Nanobody replacements against a CheW-like domain

The nanobody covered a patch made of the N-terminus of the target, several strands, and neighboring loop and helix residues, where hydrophobic and charged side chains lay close together. The target was a CheW-like domain-containing protein from Sandaracinus amylolyticus. All structures and binding changes here came from a computer model that judged predicted interfaces, and none was measured.

Target sequence: MSRVVLLSHDGVRCALPASQVVRASGSGSDDERPVALFRREPDASVRDVRSLWVRTGAGERRVDCAEARFDWLSEERLFALPDLLRDAMALPHVVGVAEMDDVGLVWLVDLDLFSGSSAR

Starting nanobody: QVQLVESGGGLVQAGGSLRLSCAASGFTLDNYDMYWYRQAPGKEREWVAAIDWSDGDTRYADSVKGRFTISRDNAKNTVYLQMNSLKPEDTAVYYCNVKRYRSFATKDSYWGQGTQVTVSA

Backbone model:
Amino acid sequence: MSRVVLLSHDGVRCALPASQVVRASGSGSDDERPVALFRREPDASVRDVRSLWVRTGAGERRVDCAEARFDWLSEERLFALPDLLRDAMALPHVVGVAEMDDVGLVWLVDLDLFSGSSAR
Amino acid sequence: QVQLVESGGGLVQAGGSLRLSCAASGFTLDNYDMYWYRQAPGKEREWVAAIDWSDGDTRYADSVKGRFTISRDNAKNTVYLQMNSLKPEDTAVYYCNVKRYRSFATKDSYWGQGTQVTVSA
Repeated sequence: MSRVVLLSHDGVRCALPASQVVRASGSGSDDERPVALFRREPDASVRDVRSLWVRTGAGERRVDCAEARFDWLSEERLFALPDLLRDAMALPHVVGVAEMDDVGLVWLVDLDLFSGSSAR
Repeated sequence: QVQLVESGGGLVQAGGSLRLSCAASGFTLDNYDMYWYRQAPGKEREWVAAIDWSDGDTRYADSVKGRFTISRDNAKNTVYLQMNSLKPEDTAVYYCNVKRYRSFATKDSYWGQGTQVTVSA
């Protein structure tokens, strides 16, 4: 079992190691652009109304999200992405998927591997 | 030197209770999630309970829900497992484990040496 933060970012459900989340705030932080974790076209119906401040390999960053909570992740339900697939996606911080009860599949994001090259 | 020492194991009749303790030395339990595991003879080690270091949220294996309670006392640098309504199937060596995840793949993890719990019919 590991402790995670489960969130929705750009309409994508994902989990972060809880140790990588520094604090939460409301949306509308004015001085830094939020990072984009995935290469998706924005969905106008998605409203990421919360901000998480996170520790990344590129320093502290803001991730905008909807529905952020702490949860427990069973290691038996983790499926790692092979390095070749992760390299082909060009999203080195996306490291796997997990099946979580009552949620379904979520992407596993390790922000220690976030380099800042995906910043908007 | 980091050490975890379990105590409170023993022989008990079915329906009885025991309280296990796990004392840490050489470090503080702050910033570590705390766990109990058990291993019955001839079986793989299995997870029993967890407690979050920051908010105290707990989770239990289905086989012990409603009977076992994990807790902590930060001032005593100690984690506890209260075991009630014990069954012969709970007979195992119980291990204290603490973990601090830096990522999904990287953690600091420490294990105690274990304490025997034997539940007779």

Residues are numbered sequentially along each chain, without an antibody numbering scheme. Every replacement was made in the nanobody, and each mutant was built from and compared with the current lead, initially the starting design.

D57V changed a CDR2 aspartate that packed against target Arg3, formed a salt bridge with it and hydrogen-bonded to target Trp72. The result was a large predicted loss, with no reliable pose. Valine can make neither polar interaction, which probably explained the cost.

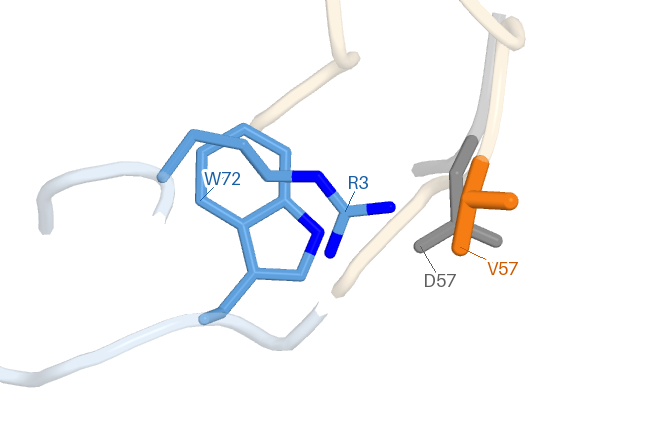
D57V beside target Arg3 and Trp72, with the old side chain gray, the new one orange and target residues blue. Here and below, any dashes link polar atoms that lie close in one sampled model; some don't hold up in repeat predictions, and the text doesn't count them.

S103F replaced a CDR3 serine that only grazed target Pro17, Gln20, Asp110 and Asp112. It was computed to be strongly unfavorable, and the binding mode became uncertain. A rigid, bulky ring may have fitted poorly along this largely polar edge.

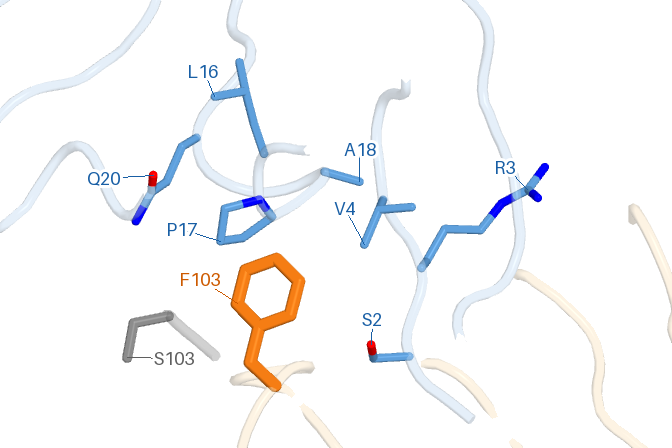
S103F laid onto the earlier pose, near target Leu16, Pro17 and Gln20.

I51Y and R59M came together in CDR2. Ile51 had brushed target Trp72, while Arg59 lay against target Met1 and Trp72 and formed a salt bridge with target Asp71. The pair was predicted to destabilize the complex and gave no dependable pose. Either the lost charge or the added bulk could have been responsible.

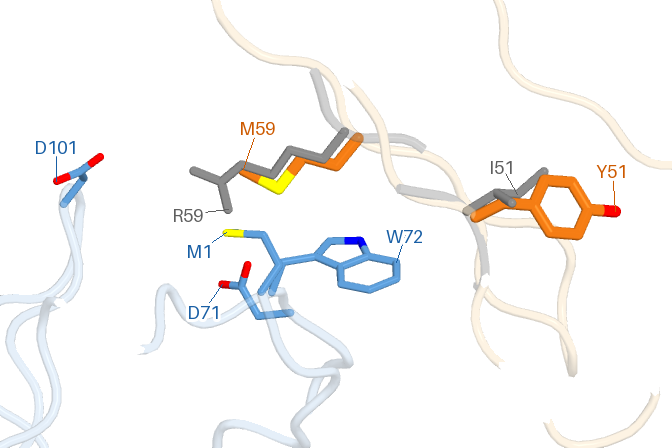
R59M and I51Y with target Met1, Asp71 and Trp72.

The next mutant combined D55E, in a CDR2 residue salt-bridged to target Arg3, with S103Y at the lightly touching serine. A large loss was predicted, and the model could not place the nanobody with confidence. Tyrosine may have shared phenylalanine's difficulty, although the longer acid could also have contributed.

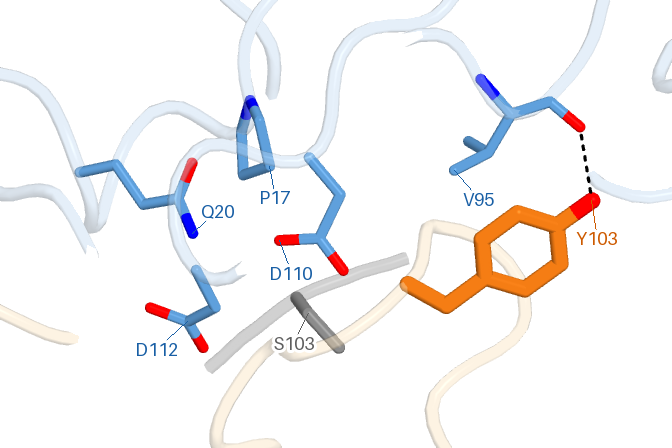
S103Y with target Pro17, Gln20, Asp110 and Asp112.

D52Q and D57M altered CDR2 aspartates that each formed a salt bridge with target Arg3 and contacted target Trp72. Together they were computed to be very unfavorable, leaving the pose unresolved. Removing negative charge around the arginine was a plausible cause.

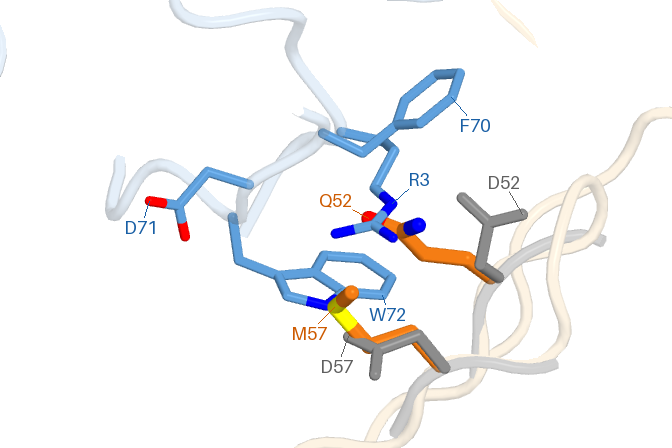
D52Q and D57M laid onto the earlier pose, near target Arg3 and Trp72.

A50L enlarged a CDR2 alanine resting on target Trp72, and R102K changed a CDR3 residue whose backbone hydrogen-bonded to target Gln20. This mutant was predicted to destabilize the complex severely, with no trustworthy pose. Lysine could in principle keep a backbone bond, so crowding by leucine was a reasonable but untested suspect.

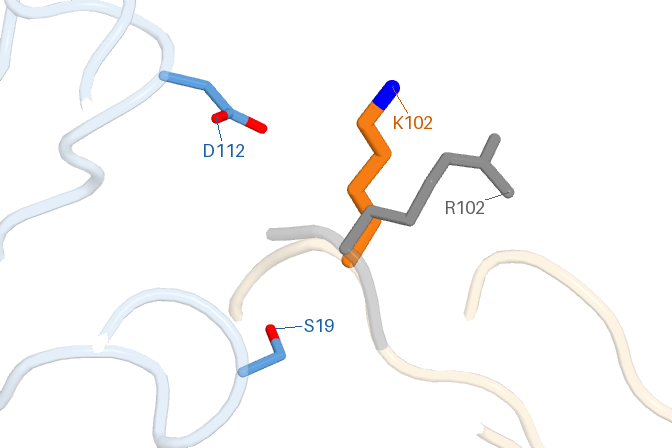
R102K with target Ser19 and Asp112.

D57E lengthened the acid that engaged target Arg3 and Trp72. The predicted loss was large and the pose uncertain. Since the charge was preserved, the position apparently also depended on the short reach of aspartate.

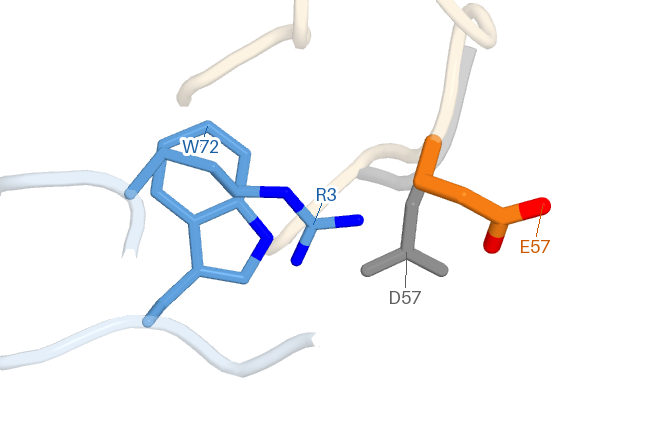
D57E with target Arg3 and Trp72.

D57Y changed that same aspartate alongside Y101N in CDR3, where Tyr101 packed on target Ser2 and hydrogen-bonded to target Glu75 and, through its backbone, to target Ser19. The combination was computed to be highly unfavorable and yielded no convincing pose. Losing Asp57 might have sufficed, so little could be learned about Asn101.

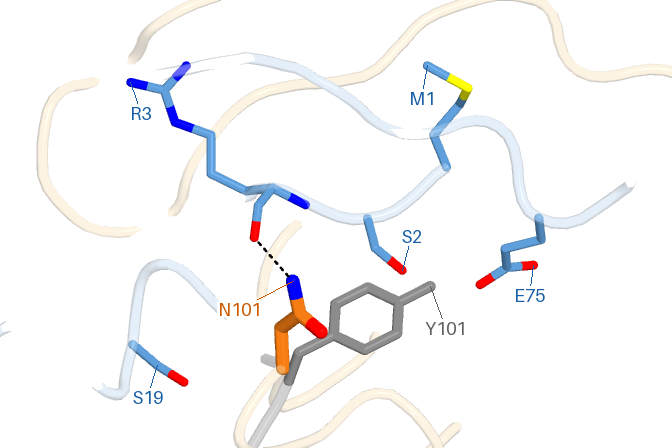
Y101N with target Ser2, Ser19 and Glu75.

D57Q offered target Arg3 and Trp72 a neutral amide in place of their acidic partner. A large predicted loss followed, without a settled pose. Glutamine can form hydrogen bonds, but it lacks both the charge and the compactness that this site seemed to need.

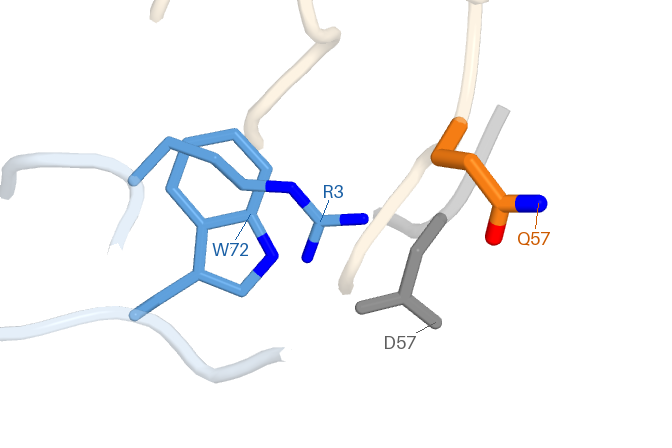
D57Q with target Arg3 and Trp72.

T106V exchanged a hydroxyl for a methyl group at a CDR3 position with no consistent target contact. It brought a predicted gain and became the current lead. Val106 only skimmed target Glu75, but Tyr101 now packed on that glutamate, and Ser103 packed against and hydrogen-bonded to target Asp110. Meanwhile, Tyr35 lost its packing on target Met1, Asp52 its salt bridge to target Arg3, and Tyr101 its backbone bond to target Ser19. The benefit was probably indirect, perhaps through a shift in the loop.

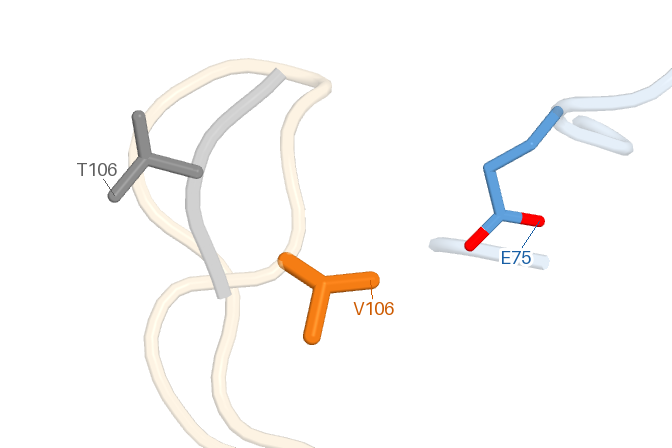
T106V near target Glu75, with the old binder laid onto the new pose.

D55V and S103R were then applied to this lead, replacing a salt-bridge partner of target Arg3 and the serine bonded to target Asp110. Predicted binding was essentially unchanged, so neither was kept. Val55 hardly reached the target arginine, whereas Arg103 formed salt bridges with target Asp110 and Asp112. Nanobody Asp52 and Lys99 also paired with target Arg3 and Glu75, respectively. Gains and losses may have cancelled.

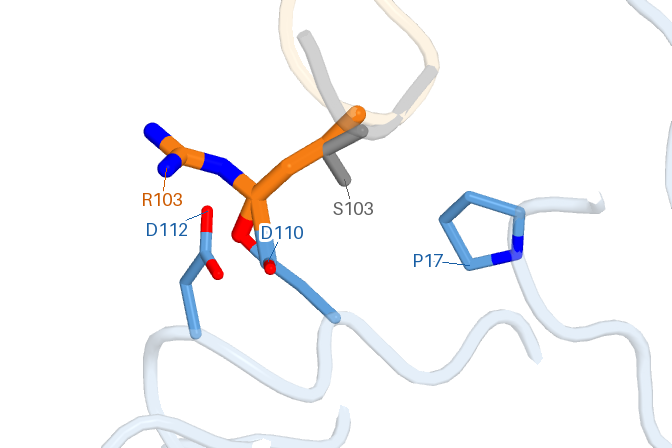
S103R with target Pro17, Asp110 and Asp112.

F104G removed the CDR3 ring nestled among target Val4, Leu16, Pro17, Leu73, Leu78, Val95, Leu108 and Val109. It was predicted to destabilize the complex greatly, and no credible pose emerged. Glycine would leave this hydrophobic pocket empty and loosen the loop, suggesting that the phenylalanine was a main anchor.

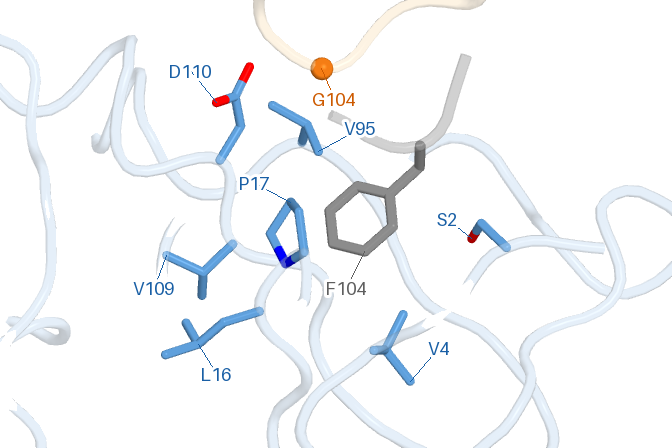
F104G laid onto the earlier pose, near target Val4, Leu16, Pro17, Val95 and Val109.

S103K, on its own, replaced the serine that bonded to target Asp110. The computed effect was unfavorable. Lys103 packed along target Pro17, Gln20, Asp110 and Asp112 and formed a salt bridge with the last, while nanobody Asp52 regained its bridge to target Arg3. These contacts did not explain the loss, though confining and desolvating a long charged chain can cost more than it returns.

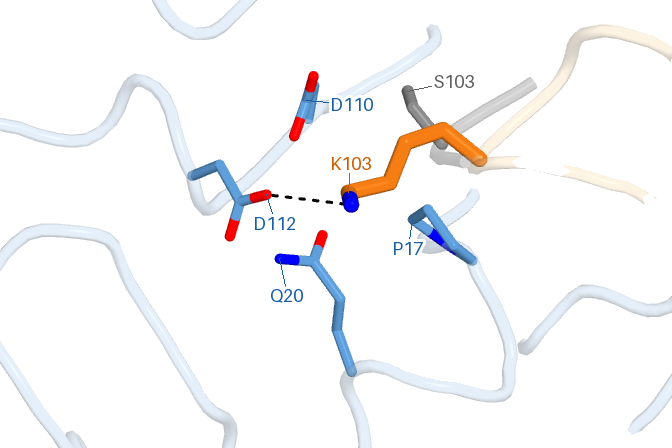
S103K with target Pro17, Gln20, Asp110 and Asp112.

D108N neutralized a CDR3 aspartate that had no lasting contact with the target. The prediction hardly moved, and the current lead stayed. Asparagine made no steady contact either, consistent with a position outside the interface.

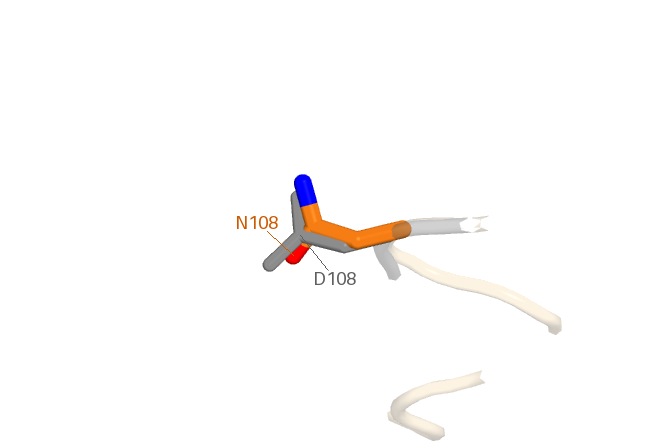
D108N, with no target residue close enough to be drawn.

Y101R and S103G changed CDR3 together. Tyr101 had packed on target Met1, Ser2 and Glu75, hydrogen-bonding to the Met1 backbone and to Glu75, while Ser103 had bonded to target Asp110. The mutant was predicted to stabilize the complex and became the current lead. Arg101 kept the Met1 bond and Ser2 packing and formed a salt bridge with Glu75, whereas Gly103 made only glancing contacts. Nanobody Trp53 and Ser54 settled against target Ser19, and Phe104 lost its packing on target Val4. The ion pair or a freer loop might have helped, but their effects were not separated.

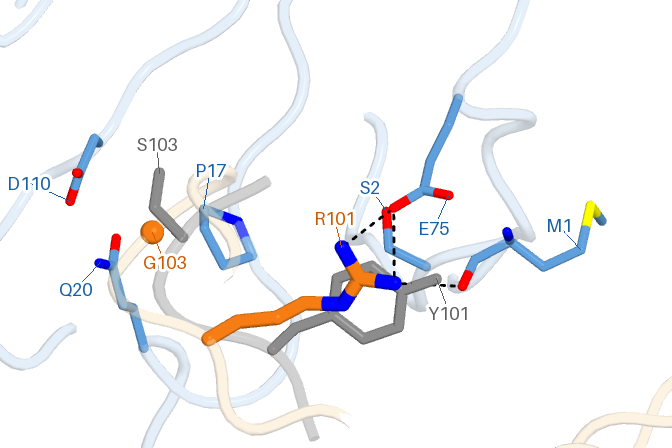
Y101R and S103G with target Met1, Ser2, Glu75 and Asp110.

D52K and R59I replaced CDR2 residues that both lay against target Trp72, with Asp52 also touching target Arg3 and Arg59 touching target Met1. The predicted loss was large, and the pose could not be established. Lysine beside the target arginine probably caused repulsion, though isoleucine may have added to the cost.

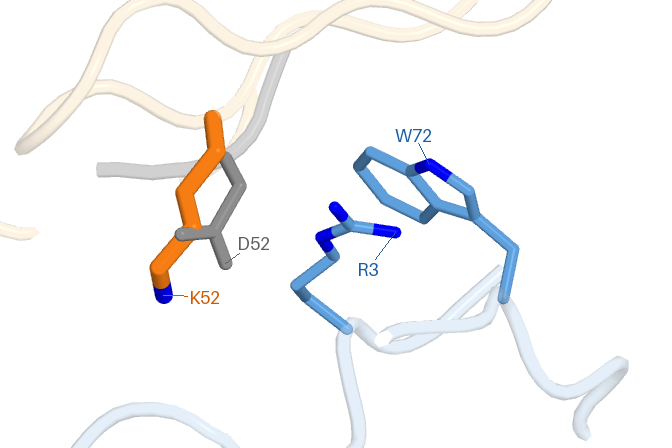
D52K with target Arg3 and Trp72.

W53H shrank the ring on target Ser19, and R101I replaced the arginine that engaged target Met1, Ser2 and Glu75. The two were computed to be unfavorable. His53 made no steady contact, Ser54 also left target Ser19, and Ile101 only grazed target Met1 and Ser2. New salt bridges from Arg59 to target Asp71 and Lys99 to target Glu75, plus Phe104 packing on target Asp110, apparently did not compensate. Either replacement could have driven the loss.

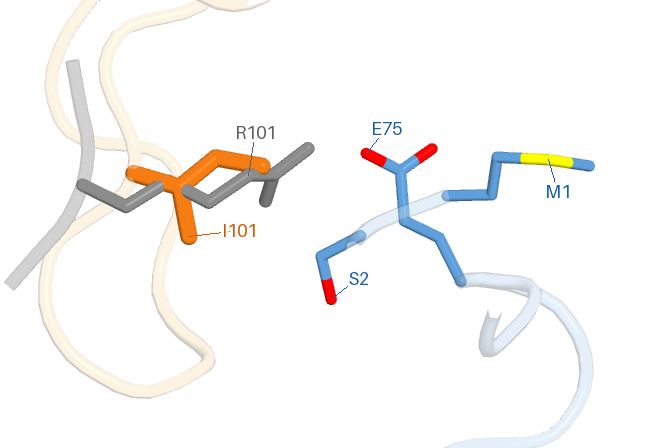
R101I with target Met1, Ser2 and Glu75.

D33N neutralized a CDR1 residue without steady target contact, while R101L removed the arginine bonded to target Met1 and Glu75. This mutant gave a predicted gain and became the current lead. Asn33 lightly touched target Met1 and Ser2, and Leu101 just reached Ser2. Elsewhere, Ala50 packed on target Met1, Asp52 hydrogen-bonded to the backbone of target Arg3, and Arg59 to target Ser74. Better seating of CDR2 may have explained the gain, which could not be assigned to either replacement. The salt bridge from position 101 was evidently dispensable in this setting.

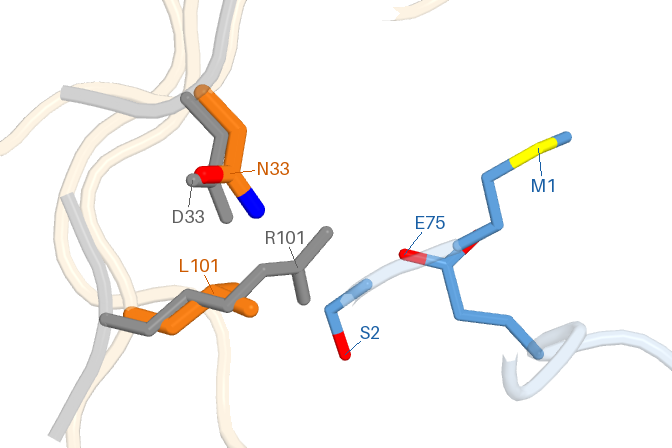
R101L and D33N with target Met1, Ser2 and Glu75.

That mutant was the best design overall. It differed from the start by D33N, Y101L, S103G and T106V, and showed a large predicted gain over it, with a confidently modelled interface.

Final nanobody: QVQLVESGGGLVQAGGSLRLSCAASGFTLDNYNMYWYRQAPGKEREWVAAIDWSDGDTRYADSVKGRFTISRDNAKNTVYLQMNSLKPEDTAVYYCNVKRLRGFAVKDSYWGQGTQVTVSA

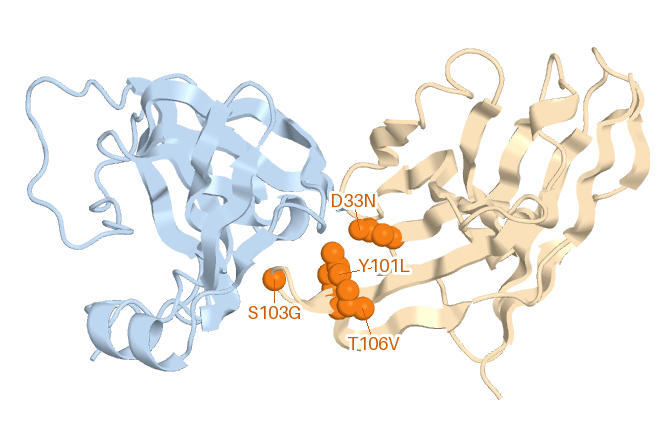
The whole final complex, with the target pale blue, the binder pale orange and side chains that differ from the start as orange spheres.

For this target, the predictions favored a hydrophobic ring at nanobody position 104, filling the pocket around target Leu16, Leu73, Val95 and Val109, and short acids around target Arg3. Asp57 tolerated no replacement tried, even glutamate, while the evidence for Asp52 and Asp55 came only from paired changes. In the final model, nanobody Tyr35, Trp47, Ala50 and Arg59 enclosed target Met1, with the last two also covering target Trp72. Trp53 and Ser54 rested on target Ser19, and Lys99 paired with target Glu75.

Around this core, the predictions favored valine at nanobody position 106, a small residue at 103, and Asn33 together with Leu101, although position 101 also accommodated tyrosine and arginine. They argued against emptying the hydrophobic pocket, placing aromatic rings or lysine at 103, and putting positive charge near target Arg3. Extra salt bridges alone were no assurance of a predicted gain.